Mutating a nanobody against a RelE/ParE family toxin

The target is a type II toxin-antitoxin system RelE/ParE family toxin from Synergistota.

Target sequence: MVNQGHQSIPSWIVVFSDETVLQEFNSIPIDLQASLTHVIEMIQDLGLTAVGMPYVKHVEEELWELRARAKSGIARGLYVTRSGRRVFILRVIHKKTQKLRRSDIDIARERARRVPG

Starting nanobody, numbered sequentially along the chain: QVKLEESGGGLVQAGGSLRLSCAASGSLTKYRVVGWFRQAPGKEREFVADIIIEGDQTYYADSVKGRFTIYRDNYKNTVYLQMNSLKPEDTAVYYCNAFRKKTRLEYWGQGTQVTVSS

A model of the two together, with the target as the first chain:
Amino acid sequence: MVNQGHQSIPSWIVVFSDETVLQEFNSIPIDLQASLTHVIEMIQDLGLTAVGMPYVKHVEEELWELRARAKSGIARGLYVTRSGRRVFILRVIHKKTQKLRRSDIDIARERARRVPG
Amino acid sequence: QVKLEESGGGLVQAGGSLRLSCAASGSLTKYRVVGWFRQAPGKEREFVADIIIEGDQTYYADSVKGRFTIYRDNYKNTVYLQMNSLKPEDTAVYYCNAFRKKTRLEYWGQGTQVTVSS
Repeated sequence: MVNQGHQSIPSWIVVFSDETVLQEFNSIPIDLQASLTHVIEMIQDLGLTAVGMPYVKHVEEELWELRARAKSGIARGLYVTRSGRRVFILRVIHKKTQKLRRSDIDIARERARRVPG
Repeated sequence: QVKLEESGGGLVQAGGSLRLSCAASGSLTKYRVVGWFRQAPGKEREFVADIIIEGDQTYYADSVKGRFTIYRDNYKNTVYLQMNSLKPEDTAVYYCNAFRKKTRLEYWGQGTQVTVSS
């Protein structure tokens, strides 16, 4: 049974907030880059509200994280949402076993101030 | 390098119309989405409308829905915002915004002023 196509669901736009964040993404292991890209594409195709745990988790205030898993561990993308169906990824981290550090959150919050909306 | 050039702003009486243009460098097919934001004095930049290049799906802020229409011209690599039934509250600097598909980076134009007199 197939419901209506993807065109009835608002397309979300997932963005790296600047070139620094893109370089953080390019620096994680290739399997994690692929896995995180898959999560990003799910959000764009299905919408942020349709993609939930284990792929997204609230961090604090407006800050959320995308999570992707592969053989190399866990990739985490700290993000905020902005008007116009936009997800700005503000920080990309390869986590092996540790929780988010306060410094990662602070970096993401600083970068959030520079994205519009 | 990516360049976005807005044009078409100006002064218009309430109830009037304007068409904004955003000319993108290179082919529009390099972008996932092109759209418009606006910023009034003392306010945050806010979403107006965008178009998903593949498939031409369009989205509008509630405040402009039914009055504004976004569309593209495949030959000119240009995205247009037709603004009808303009109100003084539409007064703002309008910015073109675009996202590259491959890098997922965003780009902004320099802005064009729209002023709607009562």

All structures here are computer models, and the effects on binding are predicted from them, not measured.

Q: What does R32G/D50F/L105N do to the starting nanobody, our first baseline?

A: It brings a large predicted loss. In the baseline, binder R32 rests against target Q44, D50 forms salt bridges with target R85 and R86, and L105 lies on target F16, D18, E19 and L22. The mutant cannot be placed reliably on the target. Lost charge pairing and lost hydrophobic packing are both plausible causes.

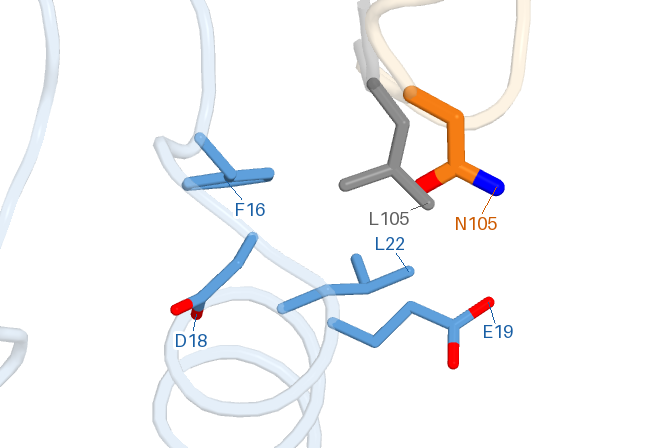
L105N overlaid on the baseline pose, with the old side chain gray, the new one orange, and target F16, D18, E19 and L22 blue. Only one of the repeated predictions is pictured each time, with dashes for its possible hydrogen bonds; only those that persist from model to model count as bonds in the text.

Q: How does L105A fare on its own?

A: It underperforms badly in silico, with no dependable docked structure. Alanine keeps this CDR3 position nonpolar but is probably too short to cover target F16 and L22 as leucine does.

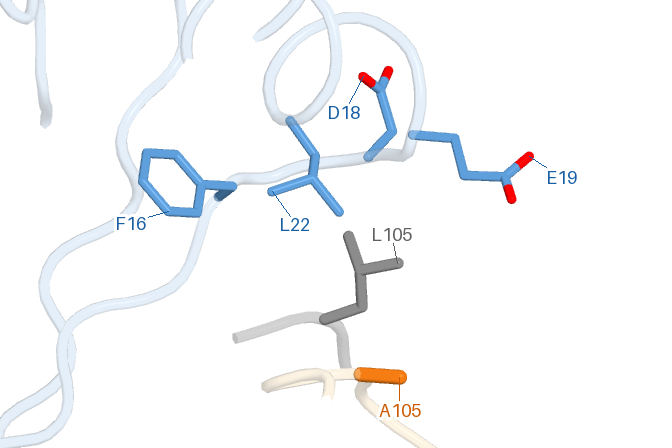
L105A beside target F16, D18, E19 and L22.

Q: What happens with R32M/F99D/R104Y?

A: Binding is predicted to weaken greatly. Baseline F99 contacts target I13, V15 and R86, while R104 pairs its backbone with target F16 and touches I40. Binder R32 and R104 both reach target Q44. The mutant's placement is uncertain. Putting aspartate against nonpolar side chains may be costly, but its effect is not isolated.

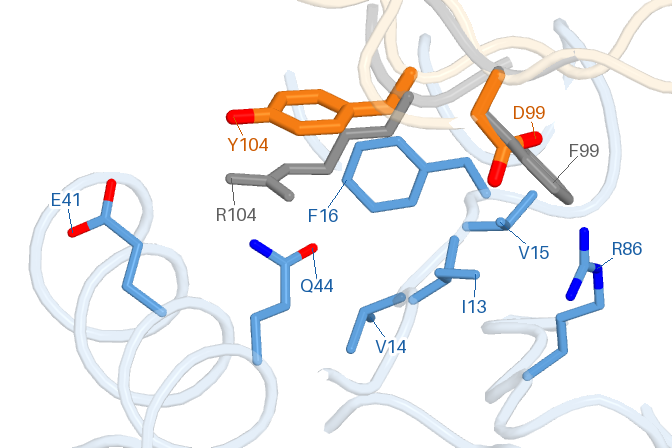
R104Y and F99D overlaid on the baseline pose, near target I13, V15, F16, Q44 and R86.

Q: What is the effect of E54G/F99R?

A: This is a predicted gain, and the mutant becomes the baseline. Like the phenylalanine, R99 touches target V15, but it also hydrogen bonds to target Q44 and the V14 backbone. Binder R32 and R104 let go of Q44, R104 forms a salt bridge with target E41, and E106 reaches target V15. Position 54 makes no steady contact before or after, so F99R seems the likelier cause, though it is not tested alone.

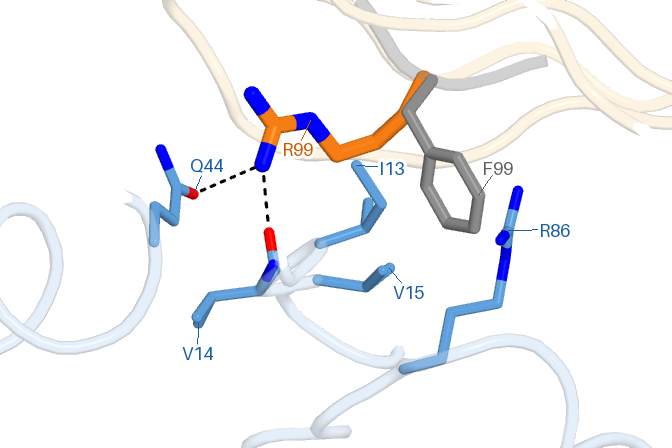
F99R among target I13, V14, V15, Q44 and R86.

Q: How does V33S/D50N/E106P compare with this baseline?

A: It underperforms by a wide margin in silico, and no clear binding mode emerges. Binder V33 normally touches target I13, D50 pairs with target R85 and R86, and E106 lies against target V15 and F88. Serine offers less nonpolar surface, asparagine has no charge and proline constrains the backbone, so any of them could contribute.

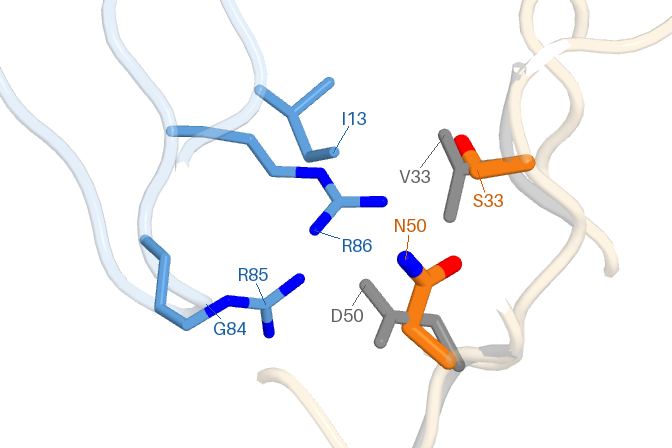
D50N and V33S overlaid on the baseline pose, with target I13, G84, R85 and R86.

Q: What does R104L do?

A: It is predicted to strengthen binding greatly, and it joins the baseline. Leucine gives up the salt bridge to target E41 but keeps the backbone hydrogen bond with target F16 and the packing against F16 and I40. Since no new contact appears, the likely explanation is that this hydrophobic patch suits a compact nonpolar side chain better than a flexible, charged one.

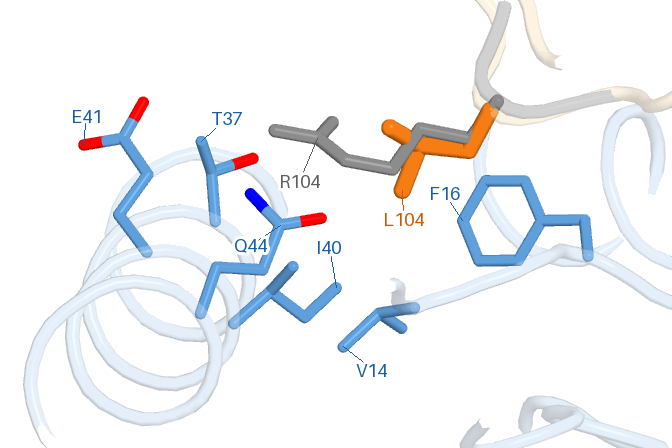
R104L with target F16, T37, I40, E41 and Q44.

Q: What comes of Y59W/T103S/L105K?

A: The predicted loss is large, and the docking is too uncertain to interpret. Baseline Y59 sits against target P10 and R85 and hydrogen bonds to the S11 backbone, while T103 and L105 share target L22. Tryptophan lacks tyrosine's hydroxyl, serine drops a methyl group, and lysine puts charge at a position already sensitive to losing leucine.

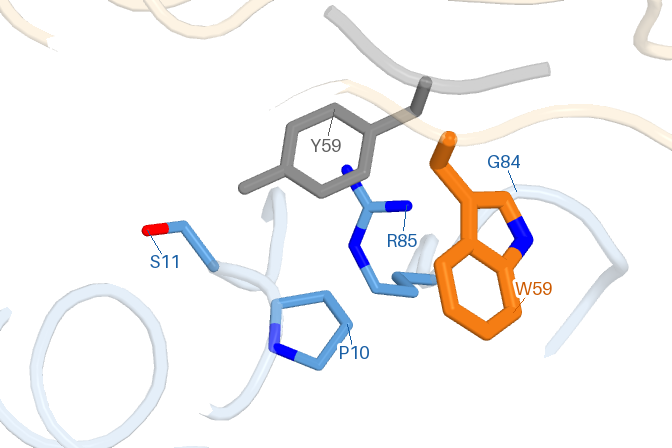
Y59W near target P10, S11, G84 and R85.

Q: How does T103I/L104I perform?

A: It underperforms severely in silico. Baseline T103 touches target L22 and L104 covers target F16 and I40, but the mutant finds no convincing position. Both new side chains are nonpolar, so shape may be at fault, though the contacts do not explain the size of the loss.

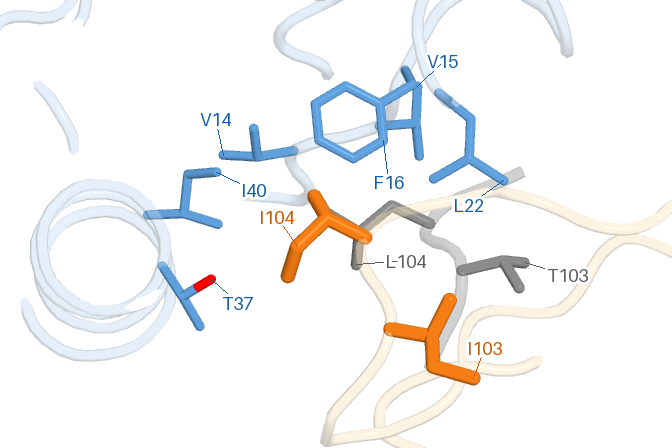
L104I and T103I with target V15, F16, L22 and I40.

Q: What about Y59I alone?

A: Binding is predicted to weaken sharply. Isoleucine still touches target R85 but loses target P10 and the hydrogen bond to the S11 backbone. A new hydrogen bond from binder N97 to target R86 does not compensate. This target loop appears to need the reach of tyrosine's ring and hydroxyl.

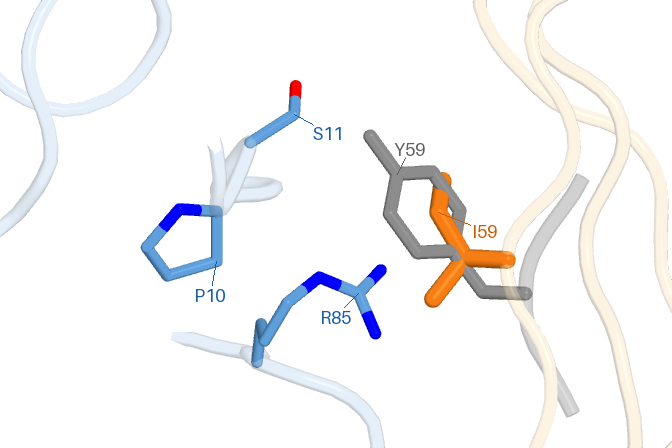
Y59I beside target P10, S11 and R85.

Q: What does V33A change?

A: It causes a large predicted loss. The shorter side chain no longer holds target I13, and the nanobody shifts. Binder F47 leaves target S83 and G84, and D50 loses its salt bridge to target R85, although R32 regains target Q44. In this baseline, valine seems to help seat the neighboring contacts.

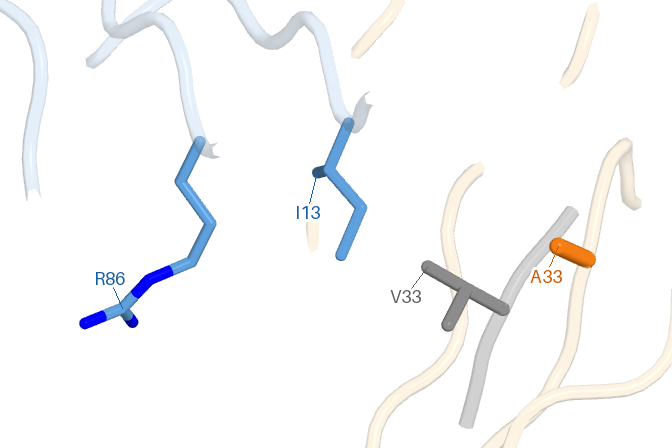
V33A with target I13 and R86.

Q: How does L104Q/L105V/E106L fare?

A: The mutant underperforms heavily in silico and yields no trustworthy complex. In the baseline, this CDR3 stretch covers a target surface that includes V15, F16, L22, I40 and F88. A polar glutamine at 104 and a shorter valine at 105 may fit it poorly, but their effects cannot be separated from that of E106L.

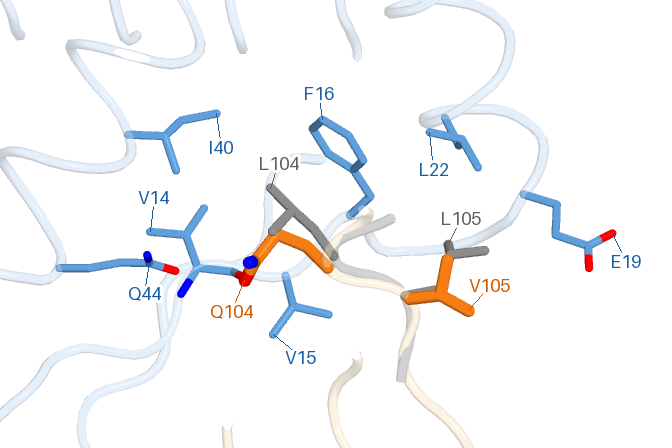
L104Q and L105V overlaid on the baseline pose, near target F16, E19, L22 and I40.

Q: What is the result of V33F/Q57L/L104F?

A: A large loss is predicted. Binder F33 reaches target R86 as well as I13, F104 adds target T37, and position 57 still has no steady contact. However, the nanobody moves, separating binder I52 from target S11, R99 from target I13, and T103 from target L22. Added bulk may disturb the overall fit even while making local contacts.

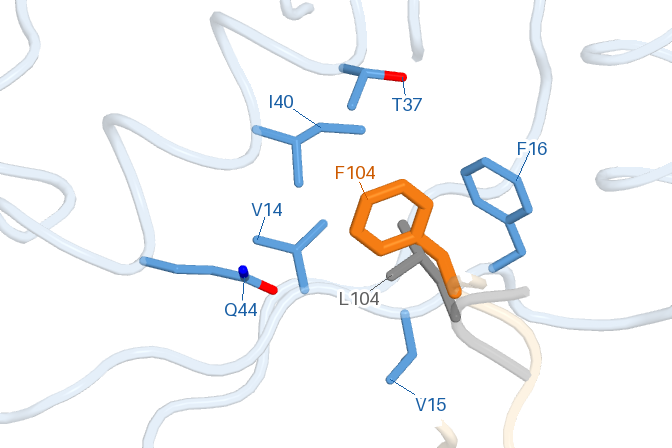
L104F among target V15, F16, T37 and I40.

Q: What happens with R32K/I52V/L104S?

A: These mutations are predicted to weaken binding substantially, leaving the orientation unresolved. Baseline R32 only grazes target S11 and I13, I52 touches target S11, and L104 covers target F16 and I40. A small polar serine on that hydrophobic patch is a reasonable suspect, though the other mutations may contribute.

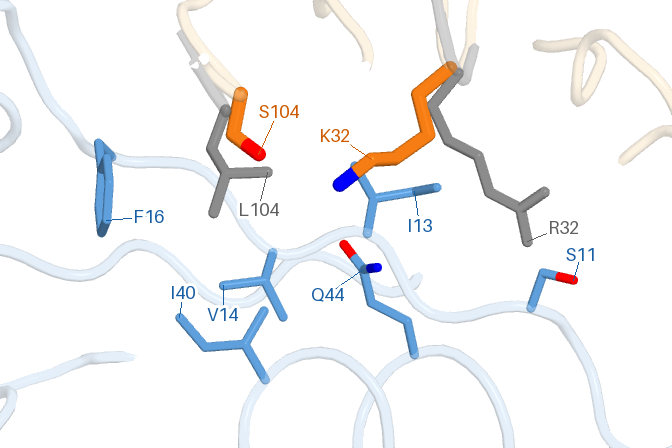
L104S and R32K overlaid on the baseline pose, with target S11, I13, F16 and I40.

Q: How does V33A/R99V/R100V perform?

A: It outperforms the baseline in silico and replaces it. V99 keeps the packing against target I13 and V15 but gives up arginine's hydrogen bonds to target V14 and Q44. Binder R32 now rests on Q44 and hydrogen bonds to the backbones of target W12 and Q44. Position 100 has no steady contact either way. A33, so costly alone, now touches target I13, which suggests that its effect depends on the accompanying CDR3 residues.

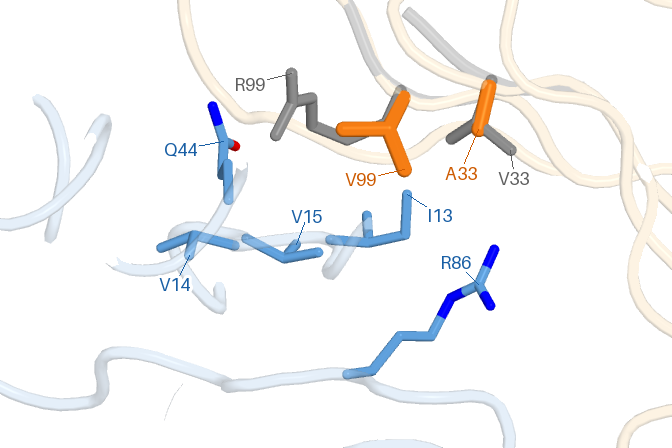
R99V and V33A near target I13, V14, V15, Q44 and R86.

Q: What does D50N/L104G do?

A: The outcome is a large predicted loss. N50 trades the salt bridges with target R85 and R86 for a hydrogen bond to the backbone of target G84. G104 keeps its backbone bond to target F16 but has no side chain to cover V15, F16 and I40. Either change could be costly, and a new contact between binder Y59 and target G84 does not offset them.

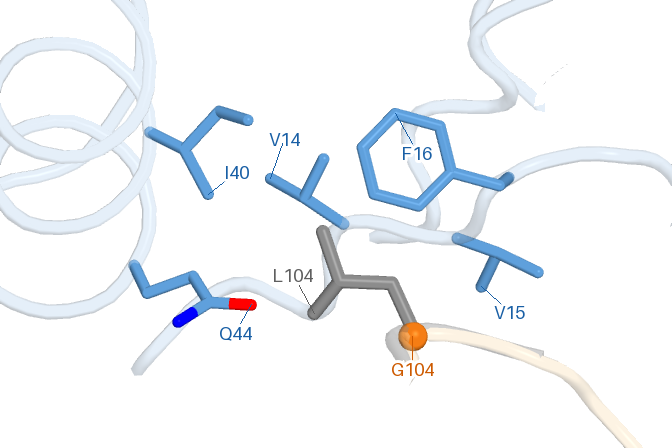
L104G with target V15, F16 and I40.

Q: What comes of N97S/T103V/L104I?

A: It underperforms in silico. Binder position 97 still just brushes target R86, V103 retains target L22, and I104 keeps leucine's partners and backbone bond. Binder E106 leaves target V15 and forms a salt bridge with target R86. These similar contacts offer no clear explanation for the loss.

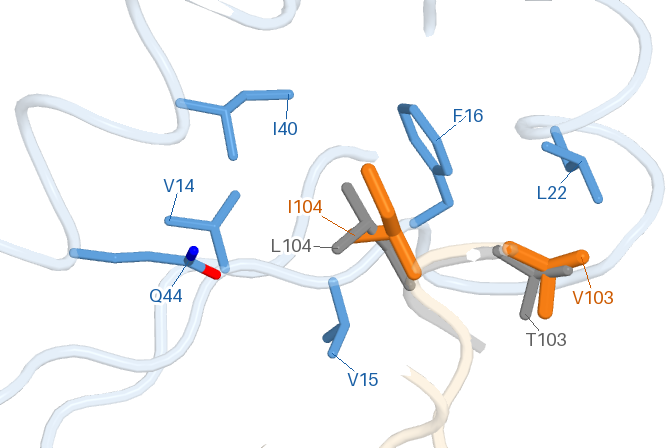
L104I and T103V beside target V15, F16, L22 and I40.

Q: What is the effect of R32W/D50E?

A: The pair is predicted to weaken binding. W32 still lies against target I13 and Q44 but lacks arginine's hydrogen bonds to the W12 and Q44 backbones. E50 keeps the salt bridge to target R86 and touches I13, yet loses R85. The missing polar contacts may outweigh a new hydrogen bond from binder N97 to target R86.

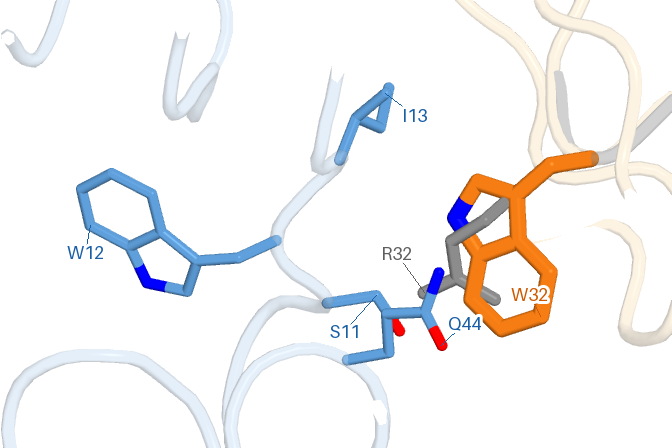
R32W with target S11, W12, I13 and Q44.

Q: How does L104F fare on its own?

A: Predicted binding is essentially unchanged, and the baseline keeps leucine. Phenylalanine covers the same target residues, V15, F16 and I40, and preserves the backbone bond. The site therefore accepts a ring, which suggests that the loss with V33F/Q57L/L104F stems from its other mutations or its different baseline.

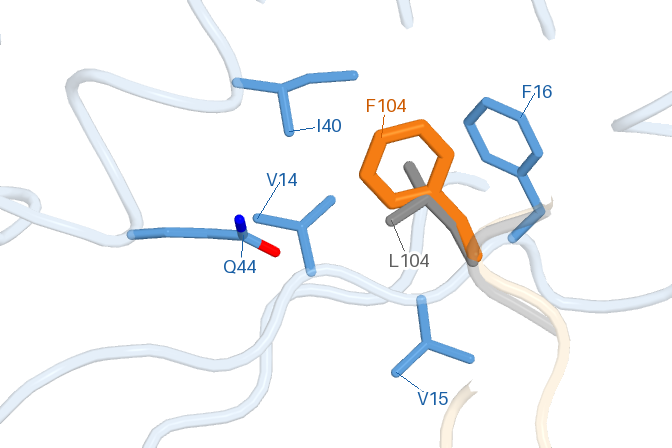
L104F near target V14, V15, F16, I40 and Q44.

The best design carries V33A/E54G/F99V/R100V/R104L and far outperforms the starting nanobody in silico, with a confidently modelled interface.

Final sequence: QVKLEESGGGLVQAGGSLRLSCAASGSLTKYRAVGWFRQAPGKEREFVADIIIGGDQTYYADSVKGRFTIYRDNYKNTVYLQMNSLKPEDTAVYYCNAVVKKTLLEYWGQGTQVTVSS

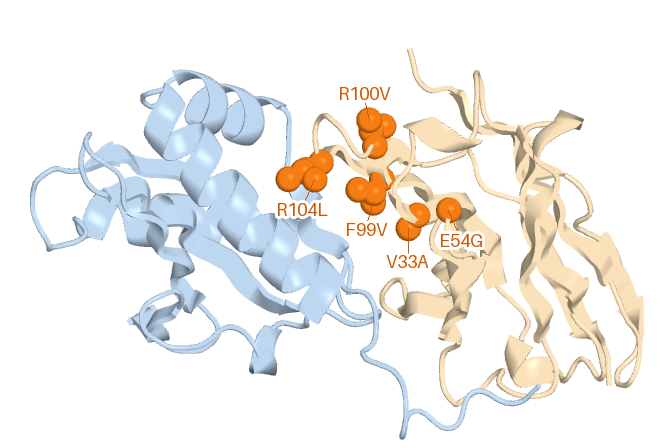
The whole final complex, with the target pale blue, the binder pale orange, and side chains that differ from the start as orange spheres.

Against this target, the predictions favor a CDR3 that pairs its backbone with target F16 and covers the nearby surface with nonpolar side chains. Binder position 104 gives the clearest evidence: leucine is much better than arginine against target F16 and I40, and phenylalanine does about as well as leucine. Position 105 favors leucine over alanine beside target L22. Mutants with isoleucine, glycine or a newly introduced polar residue at 104 all underperform, though each also carries other mutations.

In CDR2, the predictions favor aspartate at 50, facing target R85 and R86, and tyrosine at 59, against target P10 and the S11 backbone. Every mutant that replaces either one loses ground, although only position 59 is tested alone. Binder T103 and E106 and the framework aromatics F37, F47 and W108 supply further packing that the final design retains.

Around target I13, V15 and Q44, the models favor a combination: arginine at binder 32 to hydrogen bond to the target backbone, with small nonpolar residues at 33 and 99. Alanine at 33 succeeds only alongside R99V/R100V, so these positions are best judged together. Overall, the predictions argue against trimming the CDR3 leucines, removing the charge at 50, or assuming that a mutation behaves the same way in every baseline.